Biochemist: The surface this nanobody covers is a stretch of beta strands and neighboring loops on the C2 domain of human double C2-like domain-containing protein alpha.

The target sequence is: ERGRILLSLSYSSRRRGLLVGILRCAHLAAMDVNGYSDPYVKTYLRPDVDKKSKHKTCVKKKTLNPEFNEEFFYEIELSTLATKTLEVTVWDYDIGKSNDFIGGVSLGPGARGEARKHWSDCLQQPDAALERWH

The starting nanobody, numbered sequentially along its chain, is: QVQLQESGGGLVQPGGSLRLSCAASGFPIDDYAMSWVRQAPGEGREWVSRILAATGSTYYADSVKGRFTIARDNVKNTLYLLMDSLKSDDTAVYYCARNKPTGGRSTDFDYWGQGTQVTVSS

The predicted pose of the binder on its target:
């Protein structure tokens, strides 16, 4: 029914930053007439003061259940990270047209439910890799 | 100074096995996602396998699933590719590569080894 995304969060004390794993999605909405999408995922760490926090996965063709298995790294002190929001959005790539938004989740201090718990668990457990569906 | 050095390649018969090693220096092997990438003569580079930094989860190209295994040894700071049931199509130079943590794609790499030749003769 509703699309889901499997994310991993881990704060690396050695690298002094957040590792964000974009593992896979399930049951994404179809965005073309053939019943498929060409999904990719973007992440931002907000506020994005330098306009440099954007990461993108590769596009996966013709699937509603993409497996990305990518990791992004944000160099940031843990105390500063606690004030940030990780914005994760899923898009349908369309050559020659604007890409369509499929769905998203925001993790951070203003989040609710599993998104908030995942964020707070990550901050409280440095160096643990925590995988959760959203 | 980051360096990656592959070894373990060689000549093998179809159906045989090899273990490739990639000794890493200049960084802990588990701080970055690491990949094996291969290049057959006259072909472009083909991603083979990846191990993620945080989770240690492993992923494989369809062409090698069930036959190849990626592993790492954090004490020896070494990445491995265990190759079983080798076929002539597996003949290639195999590179160890460190996945770039920025830039947004799983096929972006910032450091490469020199490569090791695997030849499967039939």
């Amino acid at each position: 029914e509703r699309g889901r995304i499997l994310l991993s969060l881990s704060y690396s004390s050695r690298r002094r930053g957040l590792l964000v794993g974009i593992l896979r999605c399930a049951h994404l909405a179809a965005m073309d007439v053939n019943g498929y999408s060409d999904p990719y995922v973007k992440t931002y760490l907000r506020p994005d003061v330098d306009k440099k926090s954007k990461h993108k996965t590769c596009v996966k063709k013709k699937t509603l259940n993409p497996e990305f298995n990518e990791e992004f790294f944000y160099e940031i002190e843990l105390s500063t990270l606690a004030t940030k929001t990780l914005e994760v959005t899923v898009w349908d790539y369309d050559i020659g047209k604007s890409n369509d938004f499929i769905g998203g989740v925001s993790l951070g201090p203003g989040a609710r439910g599993e998104a908030r718990k995942h964020w707070s668990d990550c901050l409280q457990q440095p160096d643990a890799a925590l995988e959760r569906w959203h | 100074q980051v360096q990656l050095q592959e070894s373990g390649g060689g000549l093998v018969q179809p159906g045989g096995s090899l273990r490739l090693s990639c000794a890493a220096s200049g960084f802990p092997i588990d701080d970055y996602a690491m990949s094996w990438v291969r290049q057959a003569p006259g072909e472009g580079r083909e991603w083979v396998s990846r191990i993620l930094a945080a989770t240690g989860s492993t992923y494989y190209a369809d062409s090698v699933k069930g036959r190849f295994t990626i592993a790492r040894d954090n004490v020896k700071n070494t990445l491995y590719l265990l190759m079983d049931s080798l076929k002539s199509d597996d003949t290639a130079v195999y590179y160890c590569a460190r996945n770039k943590p920025t830039g947004g794609r799983s096929t972006d790499f910032d450091y490469w080894g020199q490569g090791t030749q695997v030849t499967v003769s039939s």

Structural biologist: The structures and the effects on binding all come from computer models, not from measurement. At the start, binder D30 and D31 in CDR1 form salt bridges with target R14, in a loop. In CDR2, the backbones of A53 and A54 hydrogen-bond to target E71, on a strand, and Y59 bonds to target N69. In CDR3, P101 pairs backbone to backbone with target F73.

Biochemist: Does T55I make this a weaker binder?

Structural biologist: Yes, it is predicted to be weaker, so T55 stays. This CDR2 threonine rests against target E131, and isoleucine also reaches target S8 and A129. Meanwhile, binder Y59 loses its hydrogen bond to target N69. The larger hydrophobic group may be a poor fit for this partly polar patch.

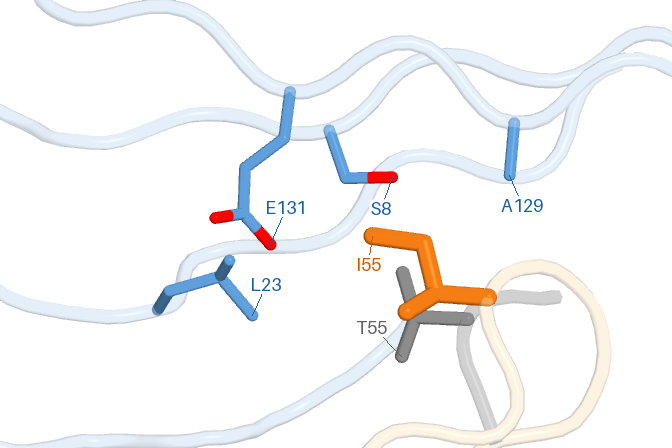
T55I, with the old side chain gray, the new one orange, and target S8, L23, A129 and E131 blue. In every panel, a dashed line is a polar contact in that particular model; the discussion ignores those that don't recur across predictions.

Biochemist: How would you rate L52M: helps, hurts or neutral?

Structural biologist: It hurts in the model and is dropped. The CDR2 leucine lies against target E71, while methionine spreads across target N69, E70 and E71. The contacts alone don't explain the decline, though a long, flexible chain may sit less well here than a branched one.

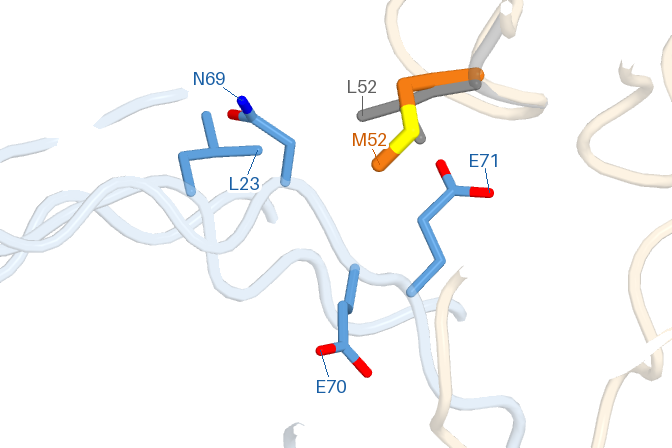
L52M beside target L23, N69, E70 and E71.

Biochemist: Suppose someone swaps in T55S+N99H. Is that an upgrade?

Structural biologist: No, the prediction is more of a wash, and neither is kept. Serine only grazes target E131, and position 99 in CDR3 has no lasting contact either way. Binder G104 gains a backbone hydrogen bond to target H55, but binder P101 loses its bond to target F73, so gains and losses may cancel.

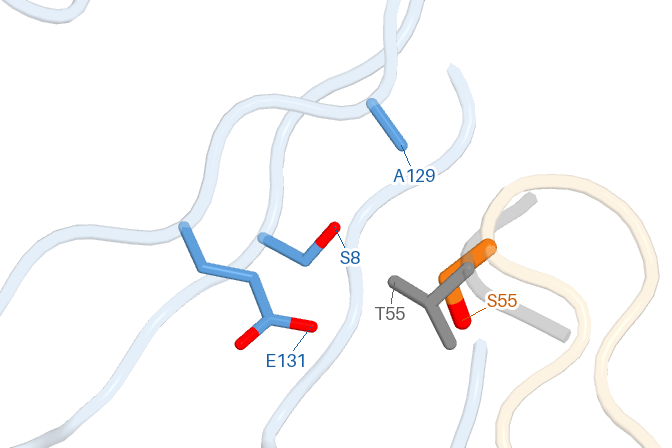
T55S with target S8, A129 and E131.

Biochemist: Is I29L an upgrade?

Structural biologist: No, it comes out as a sidegrade in the model, so I29 remains. Neither hydrophobic side chain at this CDR1 position steadily engages the target.

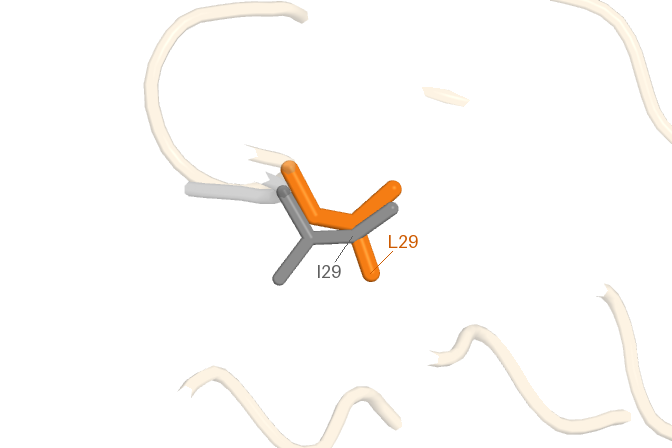
I29L, with no target residue near enough to be drawn.

Biochemist: Tell me if P28Q+P101S compromises binding.

Structural biologist: It doesn't; it strengthens predicted binding, and this becomes the working design. Glutamine in CDR1 leans on target R14, as proline does. Serine in CDR3 keeps the backbone bond to target F73 and adds a hydrogen bond to target R15, which proline's side chain cannot make. That is a plausible source of the gain, but the two substitutions arrive together, so neither can take the credit.

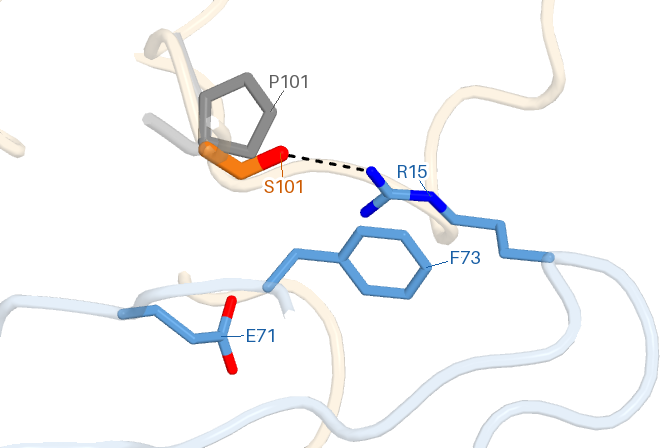
P101S near target R15, E71 and F73.

Biochemist: Could Y59S cost the binder some of its grip?

Structural biologist: No, the modelled grip tightens, and Y59S joins the working design. Like tyrosine, serine touches and hydrogen-bonds to target N69. Its CDR2 neighbors now do more: R50 bonds to the backbone of target F68, S57 bonds to target N69, and L52 meets target E70. Removing the bulky ring probably lets them settle against the strand.

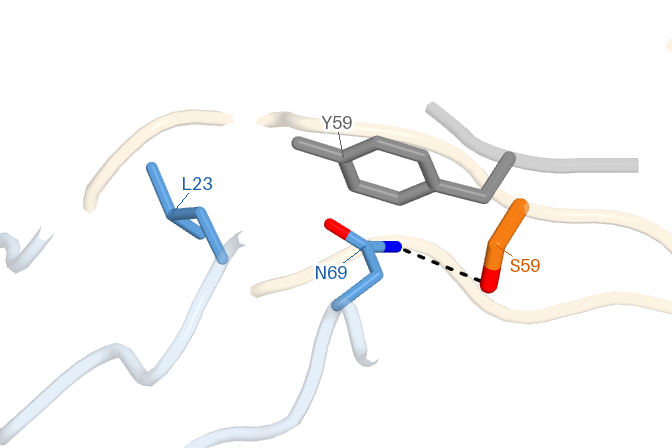
Y59S next to target L23 and N69.

Biochemist: I wonder whether L52M+S106D makes that design a weaker binder.

Structural biologist: Yes, weaker by prediction, so both are set aside. Methionine trades contact with target E70 for target L23, and binder S57 and S59 lose their hydrogen bonds to target N69. In CDR3, S106 bonds to target E70 and touches target F72, whereas aspartate holds neither, perhaps because the two acids repel. This design alone cannot divide the blame.

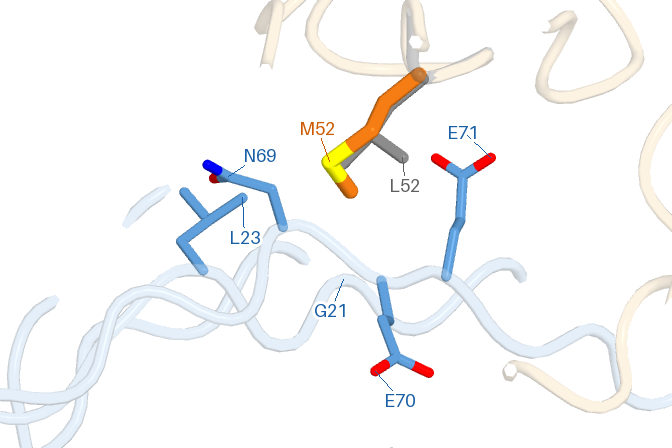
L52M among target G21, L23, N69, E70 and E71.

Biochemist: And L52M alone on the working design: helps, hurts or neutral?

Structural biologist: It hurts predicted binding badly, and leucine stays. Methionine keeps leucine's partners and adds target L23, yet binder S57 and S59 again lose their bonds to target N69, and binder S106 loses its bond to target E70. It seems to disturb the surrounding polar network. It is also enough to account for the paired design's decline, so S106D need not be harmful.

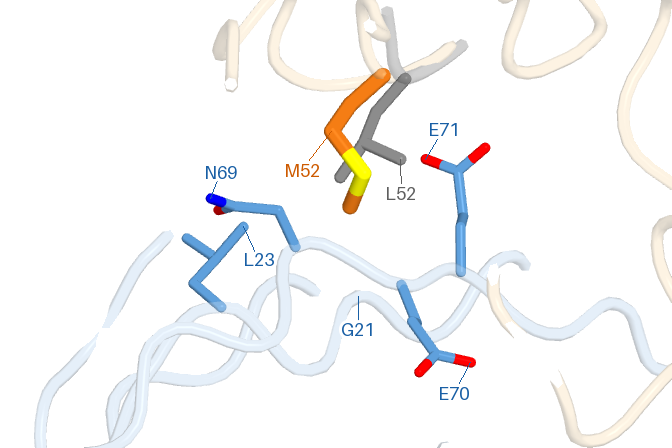
L52M with target G21, L23, N69, E70 and E71.

Biochemist: Suppose R105D goes in. Would that be an upgrade?

Structural biologist: No, the computed result is a wash, and it is not adopted. The CDR3 arginine sits near the positive target K56, while aspartate sits near the negative target E70. Reversing the charge apparently exchanges one repulsion for another.

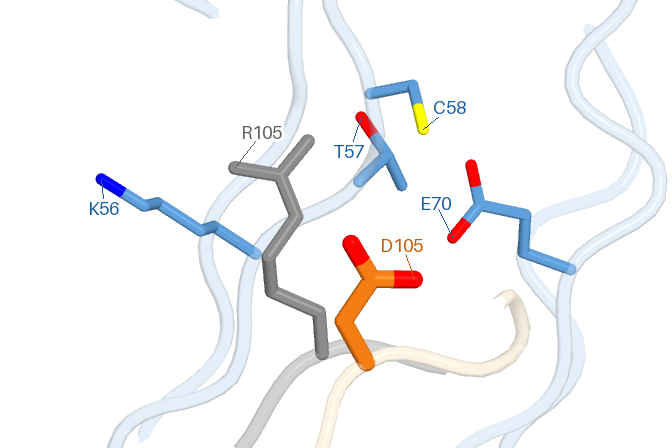
R105D near target K56, T57, C58 and E70.

Biochemist: Is D31E an upgrade?

Structural biologist: No, a predicted sidegrade, so D31 stays. Both acids form the salt bridge with target R14 and a backbone hydrogen bond to target R15. The site appears to tolerate the extra length when the charge is preserved.

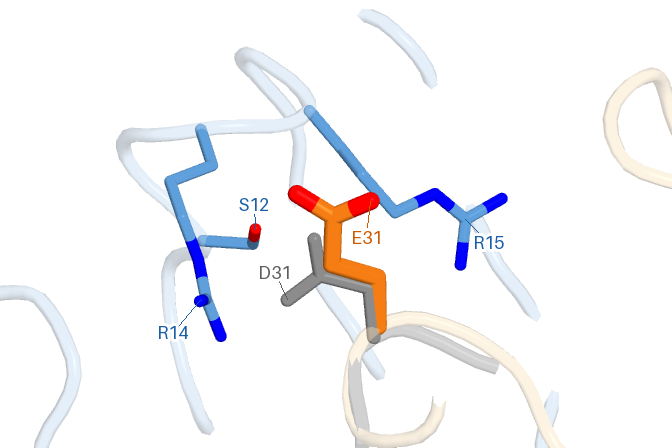
D31E beside target S12, R14 and R15.

Biochemist: Tell me whether A54K+S59N compromises binding.

Structural biologist: Probably, going by the prediction, and the working design is unchanged. Binder A54 nestles against target L19 and bonds through its backbone to target E71. Lysine gives up both and brings a positive charge near target R14. Asparagine still touches target N69 but bonds to the backbone of target F68 instead, and the nanobody shifts on the surface. Repulsion could contribute, though neither substitution is isolated.

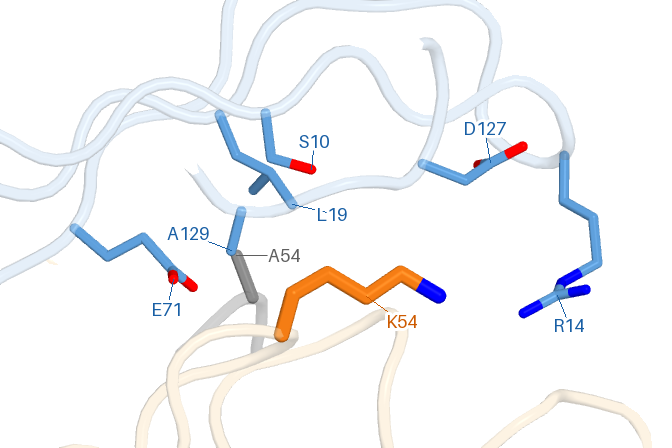
A54K with target residues including R14, L19 and E71.

Biochemist: Could A54Q+R105Y cost the binder some grip?

Structural biologist: Yes, the grip is expected to loosen, so neither is carried forward. Glutamine keeps alanine's contacts and adds hydrogen bonds to the target backbone at S8, L9, L19 and G21. Tyrosine removes the charge near target K56 and rests on target C58. However, binder R50 and S59 lose their bonds to target F68 and N69, respectively. Making room at 54 may pull CDR2 out of place, but the tyrosine could also be responsible.

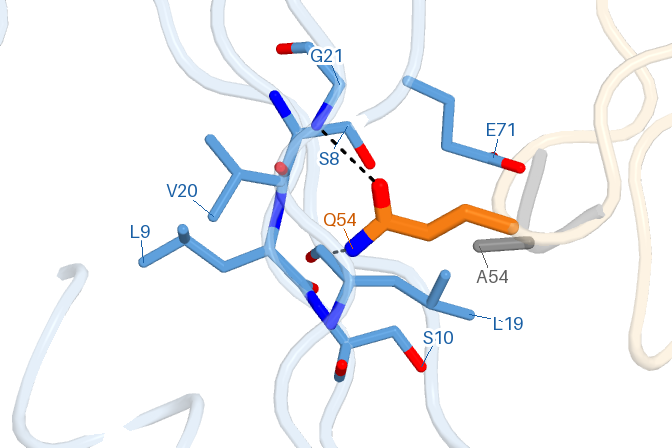
A54Q among target residues including S8, L9, L19, G21 and E71.

Biochemist: Does G103H leave the nanobody a weaker binder?

Structural biologist: Not weaker, just equivalent in the model, and glycine stays. This CDR3 glycine only brushes target H55. Histidine lies against target K52 and H55 and makes a backbone bond to the latter, but binder S106 lets go of target E70 and F72, which may offset the gain.

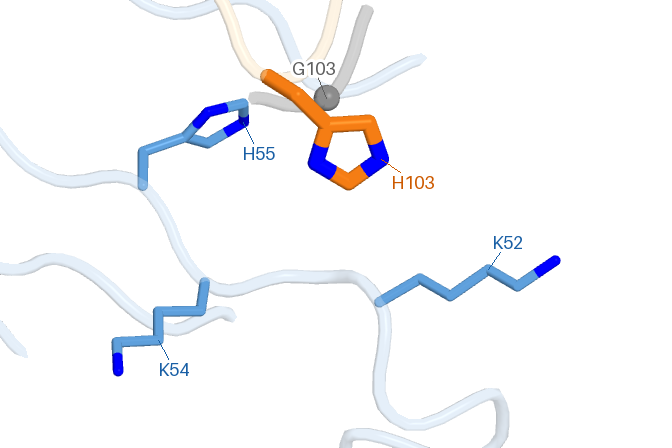
G103H near target K52, K54 and H55.

Biochemist: Rate T55G: helps, hurts or neutral?

Structural biologist: It helps predicted binding slightly and enters the working design. Glycine gives up threonine's contact with target E131 and scarcely reaches target A129, so new contacts are not the explanation. With isoleucine worse and serine neutral in a pair, less bulk or more backbone freedom may suit this part of CDR2.

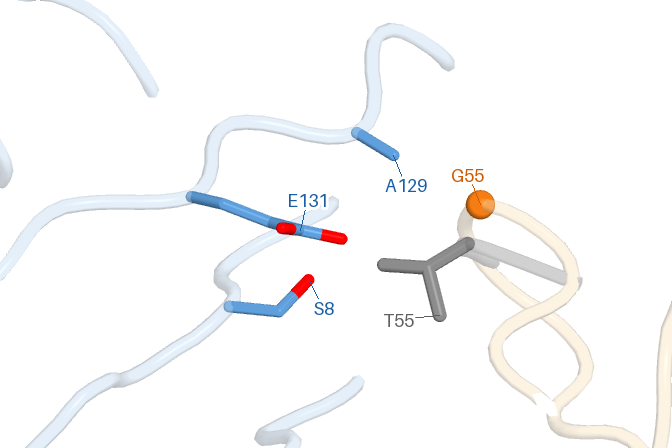
T55G with target S8, A129 and E131.

Biochemist: Suppose someone swaps in D31E+S101V. Would that be an upgrade?

Structural biologist: No, a slight predicted downgrade, and it is not kept. Glutamate preserves aspartate's contacts, but valine, which has no hydroxyl, loses the bond to target R15 along with the backbone pairing to target F73. Binder D30 also loses its salt bridge to target R14. Since D31E alone is neutral in an earlier design, valine is the likelier cause.

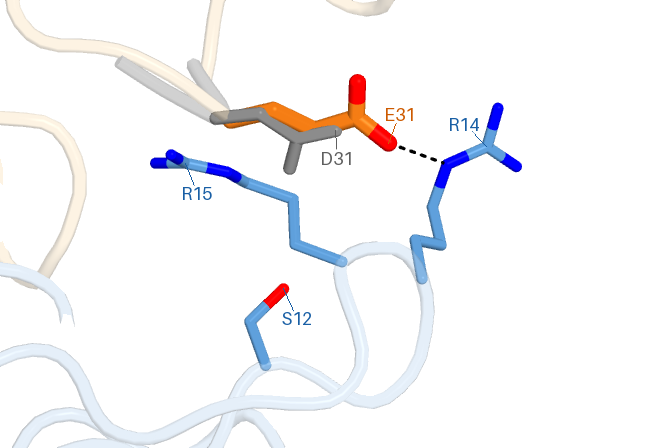
D31E near target S12, R14 and R15.

Biochemist: Which design is best overall?

Structural biologist: The one carrying P28Q+T55G+Y59S+P101S. It is predicted to bind far better than the start, and its interface is modelled with confidence.

Its sequence is: QVQLQESGGGLVQPGGSLRLSCAASGFQIDDYAMSWVRQAPGEGREWVSRILAAGGSTSYADSVKGRFTIARDNVKNTLYLLMDSLKSDDTAVYYCARNKSTGGRSTDFDYWGQGTQVTVSS

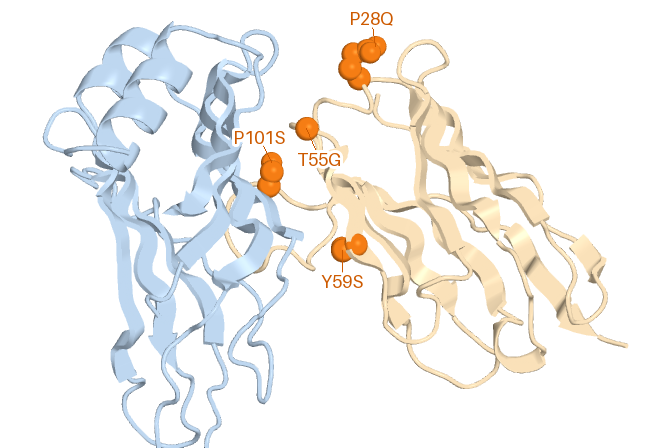
The whole final complex, with the target pale blue, the binder pale orange and the side chains that differ from the start as orange spheres.

Biochemist: So what does this target want from a binder?

Structural biologist: The predictions favor acids at binder positions 30 and 31, facing the target's R14 and R15 loop. Along the target strand from N69 to E71, they favor a compact CDR2, with leucine at 52, alanines bonding through their backbones at 53 and 54, glycine at 55, and hydrogen bonds from R50, S57 and S59. In CDR3, the favored design has serine at 101 linking target R15 and F73, and serine at 106 bonding to target E70.

They disfavor methionine at binder position 52 and isoleucine at 55 and, less certainly, long side chains at 54 and valine at 101. Extra contact from a larger side chain is not expected to pay when the hydrogen bonds around target N69 are lost.